# A nanobody against a DUF4279 domain from Bacillales

The nanobody covers a surface of this DUF4279 domain-containing protein formed by the end of a helix, the loop that follows it, and a neighboring stretch of chain. Leucine, tyrosine and proline side chains lie among charged ones, with basic residues on the helix and acidic residues nearby.

Target: MDKTTIMVEFAVMGDEFPPDEVTKALSIKPTSSWLKGEKIADKNITRKETSWAISTGYEESLDMNEQLQKIIVLFENKKADLRRVSKLYELDCKFFVVIKIVENYCPGIYIDCALVDFLREIKAEIDMDLYVT

Starting nanobody: QVQLQESGGGLVQAGGSLRLSCAASGSSISRYNVGWYRQAPGKQRELVAVIGRRGIDYADSVKGRFTISRDNAKNTVYLQMDSLRPEDTAVYYCNAVPKANPLELYWGQGTQVTVSS

A model of the two together, with the target as the first chain:
Amino acid sequence: MDKTTIMVEFAVMGDEFPPDEVTKALSIKPTSSWLKGEKIADKNITRKETSWAISTGYEESLDMNEQLQKIIVLFENKKADLRRVSKLYELDCKFFVVIKIVENYCPGIYIDCALVDFLREIKAEIDMDLYVT
Amino acid sequence: QVQLQESGGGLVQAGGSLRLSCAASGSSISRYNVGWYRQAPGKQRELVAVIGRRGIDYADSVKGRFTISRDNAKNTVYLQMDSLRPEDTAVYYCNAVPKANPLELYWGQGTQVTVSS
């Protein structure tokens, strides 16, 4: 029996930039990266932006903040580096949260002041998609 | 298409000042976001200052001591470095990232800054 899962991905995105420059600036290896115009496997669509991203993948969870912290901790001492490289390449930072809700087991979603401060400091947006299966 | 030439490095005593210049030719510097990097021996290259469309920012290690600026009439970006410390010793490079095509990166050849105690 499937259970409710949450995936958190942090992405640094821009038009056409070299993702390896983000890796160098942060000394953090991404879990995925792609270039604008690259085909999405098994789909008839292409990437609209270049992306450098770190993802938790889908994990069983009923707590969004716990899943976000797994990513946020990686950037604890990298916020200034991220701001500089983002200004140099005109990049935007975004969290993607995808929640797959099974049998109405809805997760807690709590946006505390620490999360708000972190997002503001790196000028990141957060985008949540909820799917009821 | 843009060529960059750094200048203004040298030997200076701790507490002193230097002004680095990144002179551009072949294209207007206003078409680029510009970063100053430094690389000390045995260290990775560090982006210490940026100036561009989205504003100015600095590494924490230099904030309050370094000032980046641009003079479009002279086609030059400057790095004013005050209150220099021995740990600022490095080769300093300017880097220009085209706003229209940011895959083509342009680098200067670097200028040595040496801060003695």

All structures and effects described here are computed, from an assessment of the predicted interface, and none is measured. Numbering runs sequentially along each chain, without an antibody numbering scheme.

At the outset, the binder's framework, CDR1 and CDR2 meet the target between Arg83 and Asp92, while CDR3 reaches target Glu16 to Glu21, Leu88 and Tyr89. Each variant is made from and compared with the parent, the best design up to that point.

## Proline 102 to glycine

Changing proline 102 to glycine in CDR3 is expected to give a stronger binder. The proline packs against target Glu16, which the glycine only grazes. The benefit may lie in the backbone, since glycine adds flexibility and an amide hydrogen that proline lacks. This variant becomes the parent.

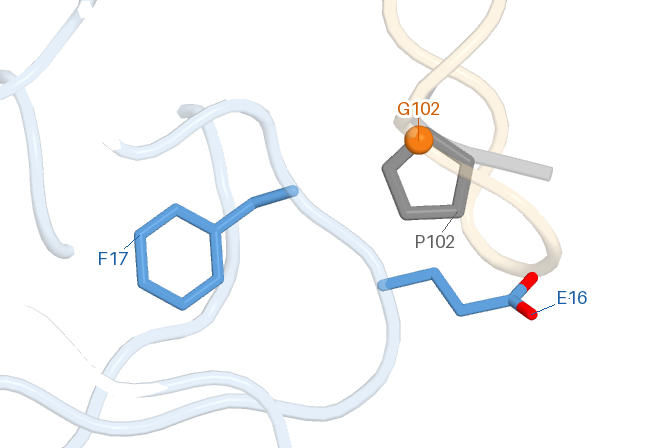
Proline 102 to glycine near target Glu16 and Phe17, with the old side chain in gray, the new in orange and target residues in blue. Here and below, any dashes link polar atoms that lie close in one sampled model; the text counts only contacts that most of the models share.

## Glycine 52 to serine, leucine 105 to alanine

With glycine 52 to serine in CDR2 and leucine 105 to alanine in CDR3, the variant is expected to be a much weaker binder. It docks differently, and position 52 has no steady contact before or after. Leu105 packs on target Glu21 and Tyr89, whereas the alanine only brushes target Ile45. The two effects cannot be separated, and the parent stays.

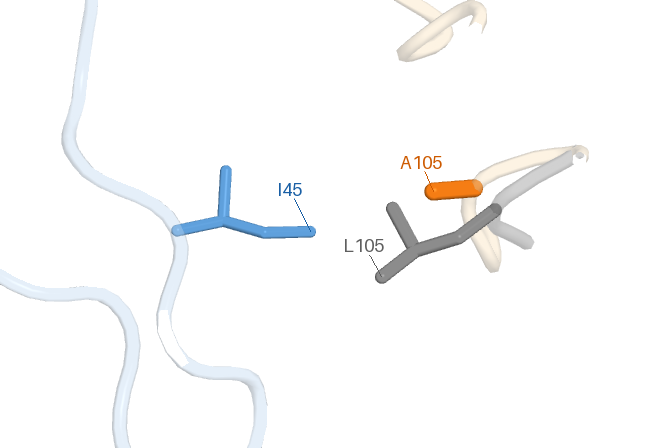
Leucine 105 to alanine near target Ile45, with the old binder laid onto the new pose.

## Asparagine 33 to threonine, leucine 103 to glycine

A much weaker binder is expected from asparagine 33 to threonine in CDR1 with leucine 103 to glycine in CDR3. Asn33 packs on target Leu88 and hydrogen-bonds to its backbone and to Glu90, while the shorter threonine holds no steady contact. Leu103 covers target Glu16, Phe17 and Pro18, and glycine has no side chain to replace it. Either loss could explain why the nanobody settles in another orientation. Neither change is kept.

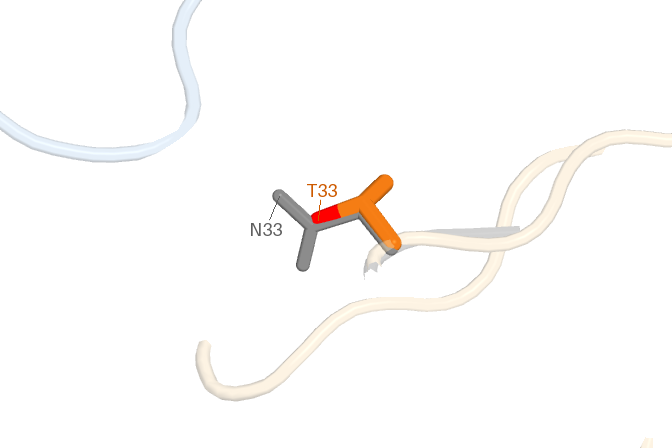
Asparagine 33 to threonine, with the old binder laid onto the new pose.

## Serine 28 to proline, alanine 100 to glutamate, lysine at the side of CDR3

Serine 28 to proline in CDR1, with alanine 100 to glutamate and glutamate 104 to lysine in CDR3, is expected to make a stronger binder. None of the original residues has a steady target contact. Of the new ones, only Glu100 skims the target, at Asp15 and Glu16, while binder Arg54 stops packing on target Lys87. The contacts do not explain the gain. All three changes pass into the new parent.

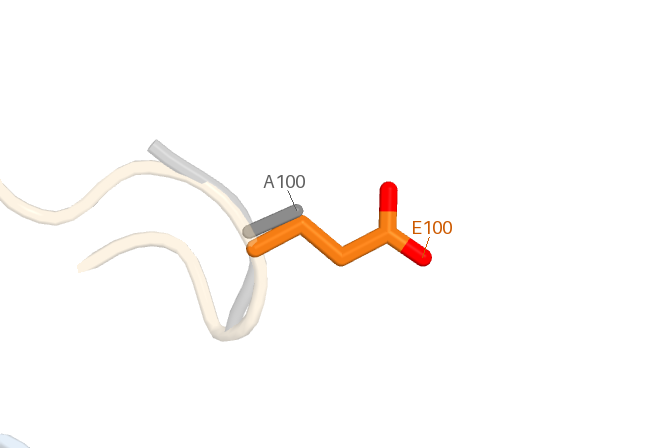
Alanine 100 to glutamate, with no target residue close enough to be drawn.

## Arginine 31 to leucine

Predicted binding is about the same after arginine 31 to leucine. Neither side chain at this CDR1 position engages the target steadily, which probably explains why losing the charge matters little. The parent keeps its arginine.

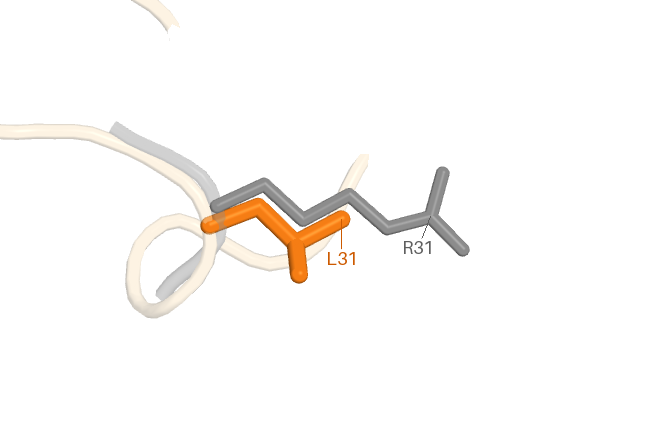
Arginine 31 to leucine, with no target residue close enough to be drawn.

## Aspartate 57 to glutamine

The variant carrying aspartate 57 to glutamine in CDR2 is expected to be a much weaker binder. Asp57 packs on target Arg84 and Lys87 and forms a salt bridge with the lysine. With the longer, neutral glutamine, no reliable arrangement of the complex emerges, suggesting that this basic patch needs a counter-charge. Aspartate stays.

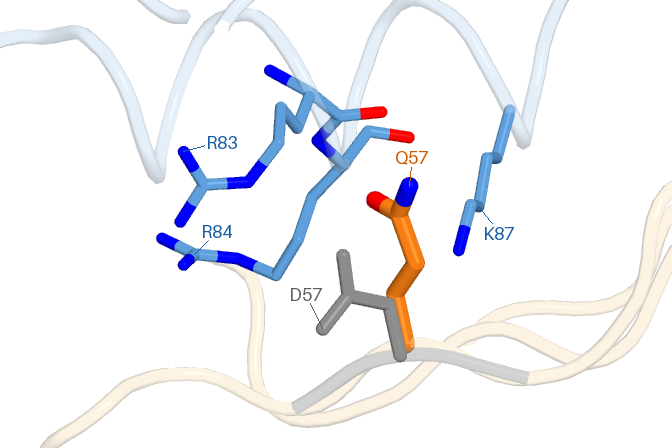
Aspartate 57 to glutamine near target Arg83, Arg84 and Lys87, with the variant laid onto the parent's pose.

## Arginine 54 to valine

Changing arginine 54 to valine, also in CDR2, is expected to weaken binding greatly. The arginine packs on target Glu90, hydrogen-bonds to the backbone of Glu90 and Leu91, and forms a salt bridge with Asp92. Valine merely rests against target Lys87. It lacks the reach, charge and hydrogen-bond donors that appear to matter here, and is not adopted.

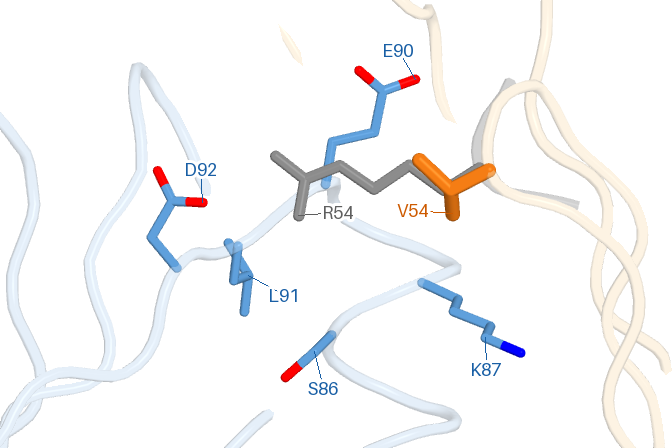
Arginine 54 to valine near target Lys87, Glu90, Leu91 and Asp92.

## Isoleucine 56 to glutamine, alanine 59 to tryptophan

Together, isoleucine 56 to glutamine and alanine 59 to tryptophan in CDR2 are expected to yield a much weaker binder. Position 56 retains its backbone hydrogen bond to target Lys87, and tryptophan packs on target Arg84, which alanine hardly reaches. These contacts leave the decline unexplained. The parent is unchanged.

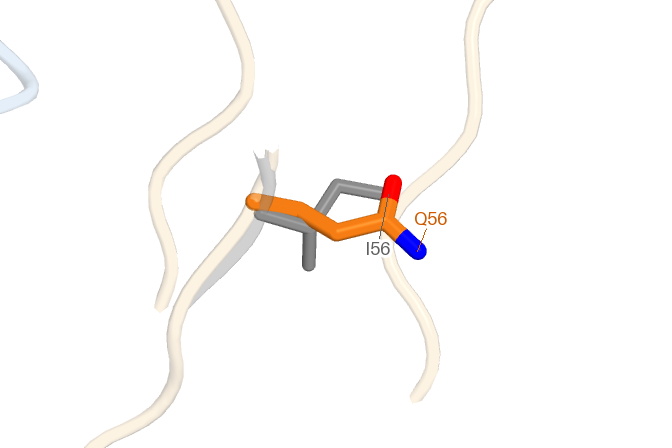
Isoleucine 56 to glutamine, with no target residue close enough to be drawn.

## Valine 34 to methionine

With valine 34 to methionine in CDR1, the variant is expected to bind about as well as the parent. Both residues make only glancing contact with target Leu88, so the extra length seems to add nothing. Valine is retained.

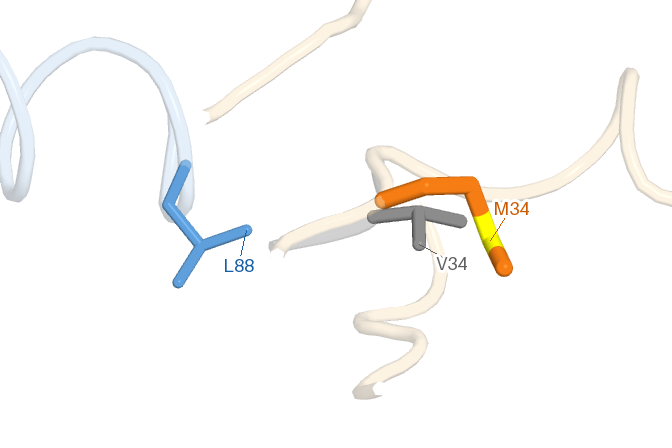
Valine 34 to methionine near target Leu88.

## Arginine 54 to aspartate, lysine 99 to arginine, leucine 105 to proline

Combining arginine 54 to aspartate, lysine 99 to arginine and leucine 105 to proline is expected to produce a much weaker binder. Asp54 loses the arginine's bonds to target Glu90, Leu91 and Asp92, and puts negative charge near an acidic patch. In CDR3, Arg99 turns a faint contact with target Glu90 into a salt bridge, while Pro105 keeps target Tyr89 but gives up Pro18 and Glu21.

The nanobody shifts, and binder Val50, Arg53 and Ile56 lose contacts too. The valine variant suggests that removing Arg54 could suffice for the decline. All three changes are dropped.

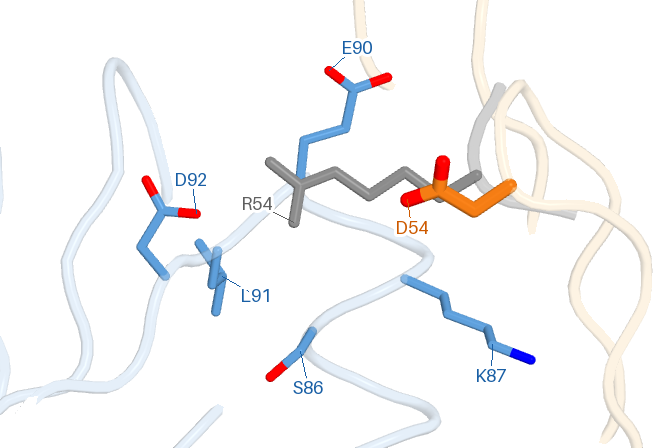
Arginine 54 to aspartate near target Lys87, Glu90, Leu91 and Asp92.

## Valine 50 to glutamate, alanine 59 to aspartate

A much weaker binder is also expected when valine 50 to glutamate accompanies alanine 59 to aspartate in CDR2. In the parent, Val50 packs on target Arg84, Lys87 and Leu88, and Ala59 just reaches Arg84. The variant has no dependable placement. Despite the basic neighbors, burying a carboxylate against Leu88 may be costly, though neither change is tested alone. The parent stands.

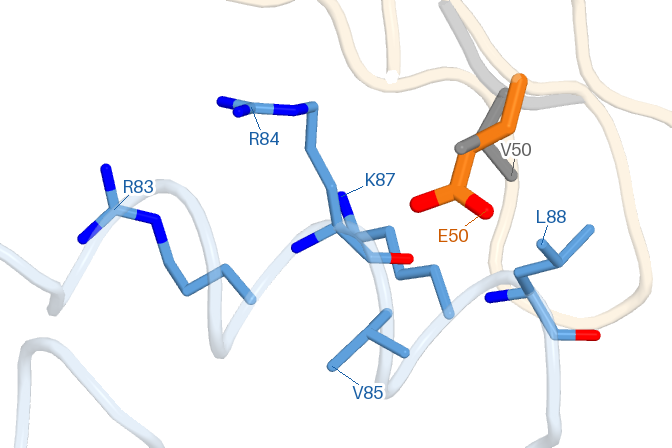
Valine 50 to glutamate near target Arg84, Lys87 and Leu88, with the variant laid onto the parent's pose.

## Valine 50 to alanine, leucine 103 to glutamine, leucine 105 to asparagine

The variant with valine 50 to alanine, leucine 103 to glutamine and leucine 105 to asparagine is expected to bind far more weakly. It shrinks the side chain against target Leu88 and puts polar amides where leucines cover target Glu16 to Pro18, Glu21 and Tyr89. No trustworthy complex is predicted, perhaps because so much nonpolar surface goes at once. Nothing is carried forward.

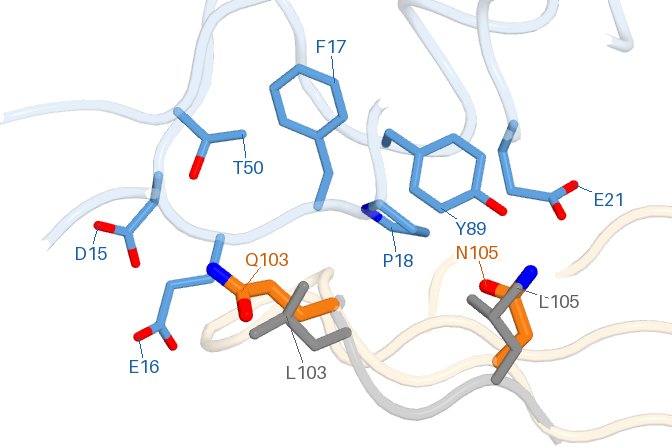
Leucine 103 to glutamine and leucine 105 to asparagine near target Glu16, Phe17, Pro18, Glu21 and Tyr89, with the variant laid onto the parent's pose.

## Alanine 59 to isoleucine, asparagine 101 to threonine

Alanine 59 to isoleucine with asparagine 101 to threonine is expected to give a weaker binder. Isoleucine gains packing on target Arg84, but in CDR3 threonine loses the asparagine's hydrogen bond to target Glu16. Binder Gly102 also loses its backbone hydrogen bond with Glu16, and binder Leu103 leaves target Pro18. A loosened CDR3 may outweigh the new packing. The parent remains.

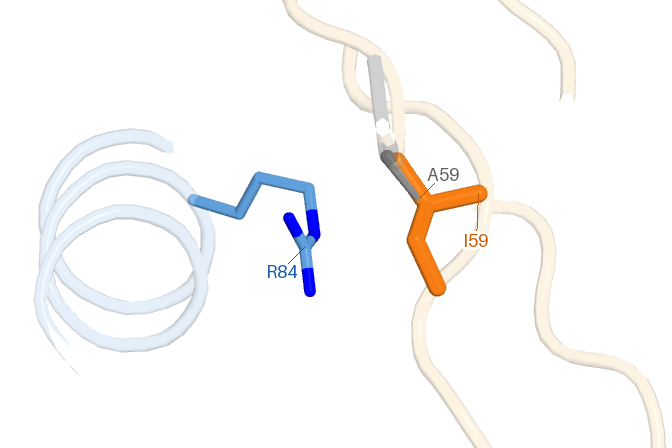
Alanine 59 to isoleucine near target Arg84.

## Valine 97 to histidine

After valine 97 to histidine in CDR3, a weaker binder is expected. Valine packs on target Leu88 and Tyr89. Histidine keeps Tyr89 and hydrogen-bonds to the backbone of target Glu16, but gives up Leu88. The larger ring seems to disturb the fit, since binder Val50, Gly102 and Leu103 lose contacts with target Arg84, Glu16 and Pro18, respectively. Valine stays.

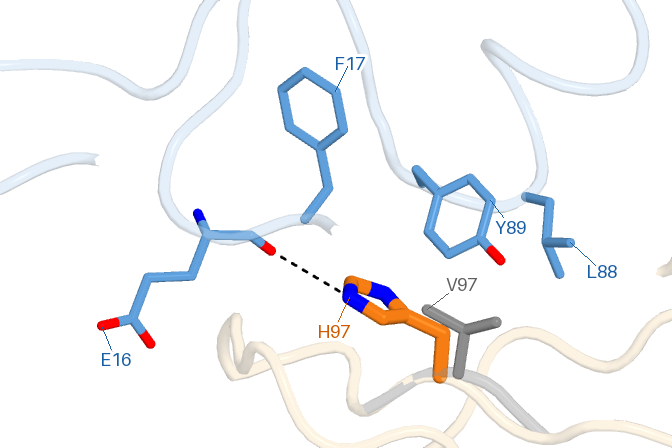
Valine 97 to histidine near target Glu16, Phe17, Leu88 and Tyr89.

## Glycine 52 to serine, leucine 105 to alanine, on the current parent

Glycine 52 to serine and leucine 105 to alanine are here expected to make a stronger binder. Where glycine has no steady contact, Ser52 packs on target Lys87 and hydrogen-bonds to its backbone. Ala105 gives up target Pro18 and Glu21 and only skims Tyr89. The serine's new bond may drive the gain, though it is not isolated.

The same pair fares very differently on the earlier parent, which lacks Pro28, Glu100 and Lys104, so its effect appears to depend on context. Both changes are carried forward.

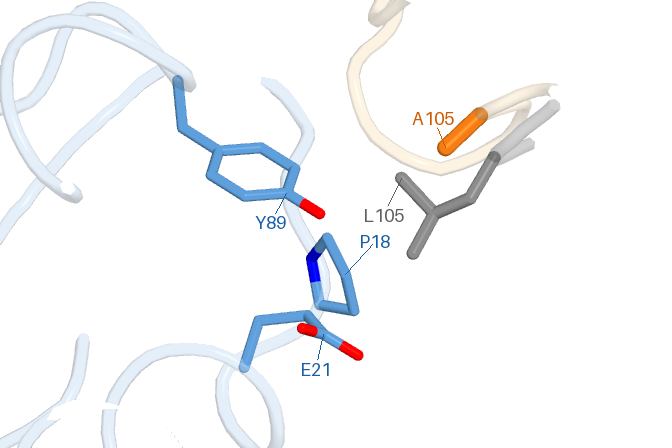
Leucine 105 to alanine near target Pro18, Glu21 and Tyr89.

## Serine 52 to tryptophan, valine 97 to leucine, lysine 99 to tryptophan

With serine 52 to tryptophan, valine 97 to leucine and lysine 99 to tryptophan, the variant is expected to be a much weaker binder. The nanobody docks elsewhere. Position 52 trades target Lys87 for Lys48 and Glu49, and position 97 trades packing on target Leu88 and Tyr89 for light contact with Ile40 and Ile45. Position 99 moves from the fringe of target Glu90 onto Met13 and Phe96. The original site probably cannot accommodate the combined bulk, and the parent is kept.

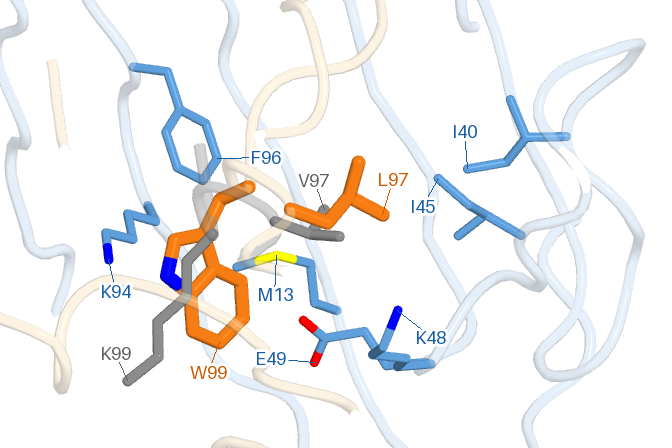
Lysine 99 to tryptophan and valine 97 to leucine near target Met13, Ile40, Ile45 and Phe96, with the old binder laid onto the new pose.

## The resulting nanobody

The best design differs from the start at Pro28, Ser52, Glu100, Gly102, Lys104 and Ala105. It is expected to be a much stronger binder, and its interface is predicted with confidence.

Final nanobody: QVQLQESGGGLVQAGGSLRLSCAASGSPISRYNVGWYRQAPGKQRELVAVISRRGIDYADSVKGRFTISRDNAKNTVYLQMDSLRPEDTAVYYCNAVPKENGLKAYWGQGTQVTVSS

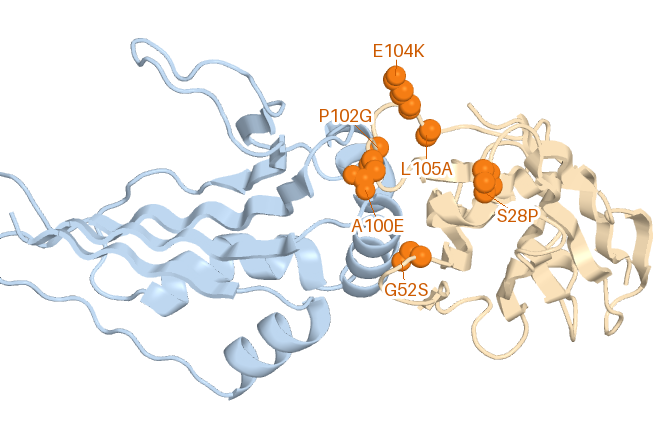
The whole final complex, with the target pale blue, the binder pale orange and side chains that differ from the start as orange spheres.

## What this target asks of a binder

The predictions favor complementary charges in CDR2: aspartate at 57 against target Arg83 and Lys87, and arginine at 54 reaching target Asp92 and the nearby backbone. Binder Arg53 adds a salt bridge to target Glu90, and serine at 52 can hydrogen-bond to the backbone of Lys87.

Around target Leu88, they favor compact valines at binder positions 50 and 97, alongside framework Tyr37 and Leu47, with asparagine at 33 supplying hydrogen bonds. Along target Glu16 to Pro18, the preferred CDR3 has asparagine at 101, glycine at 102 and leucine at 103. Of these, only the glycine is tested alone. Binder positions 31 and 34 tolerate the changes tried, and 105 can be small in a suitable context.

The predictions argue against removing the charge at 54 or 57, adding bulk at 97 or, less certainly, at 59, and stripping several nonpolar contacts at once. A new contact seems to count for little when it displaces the existing fit.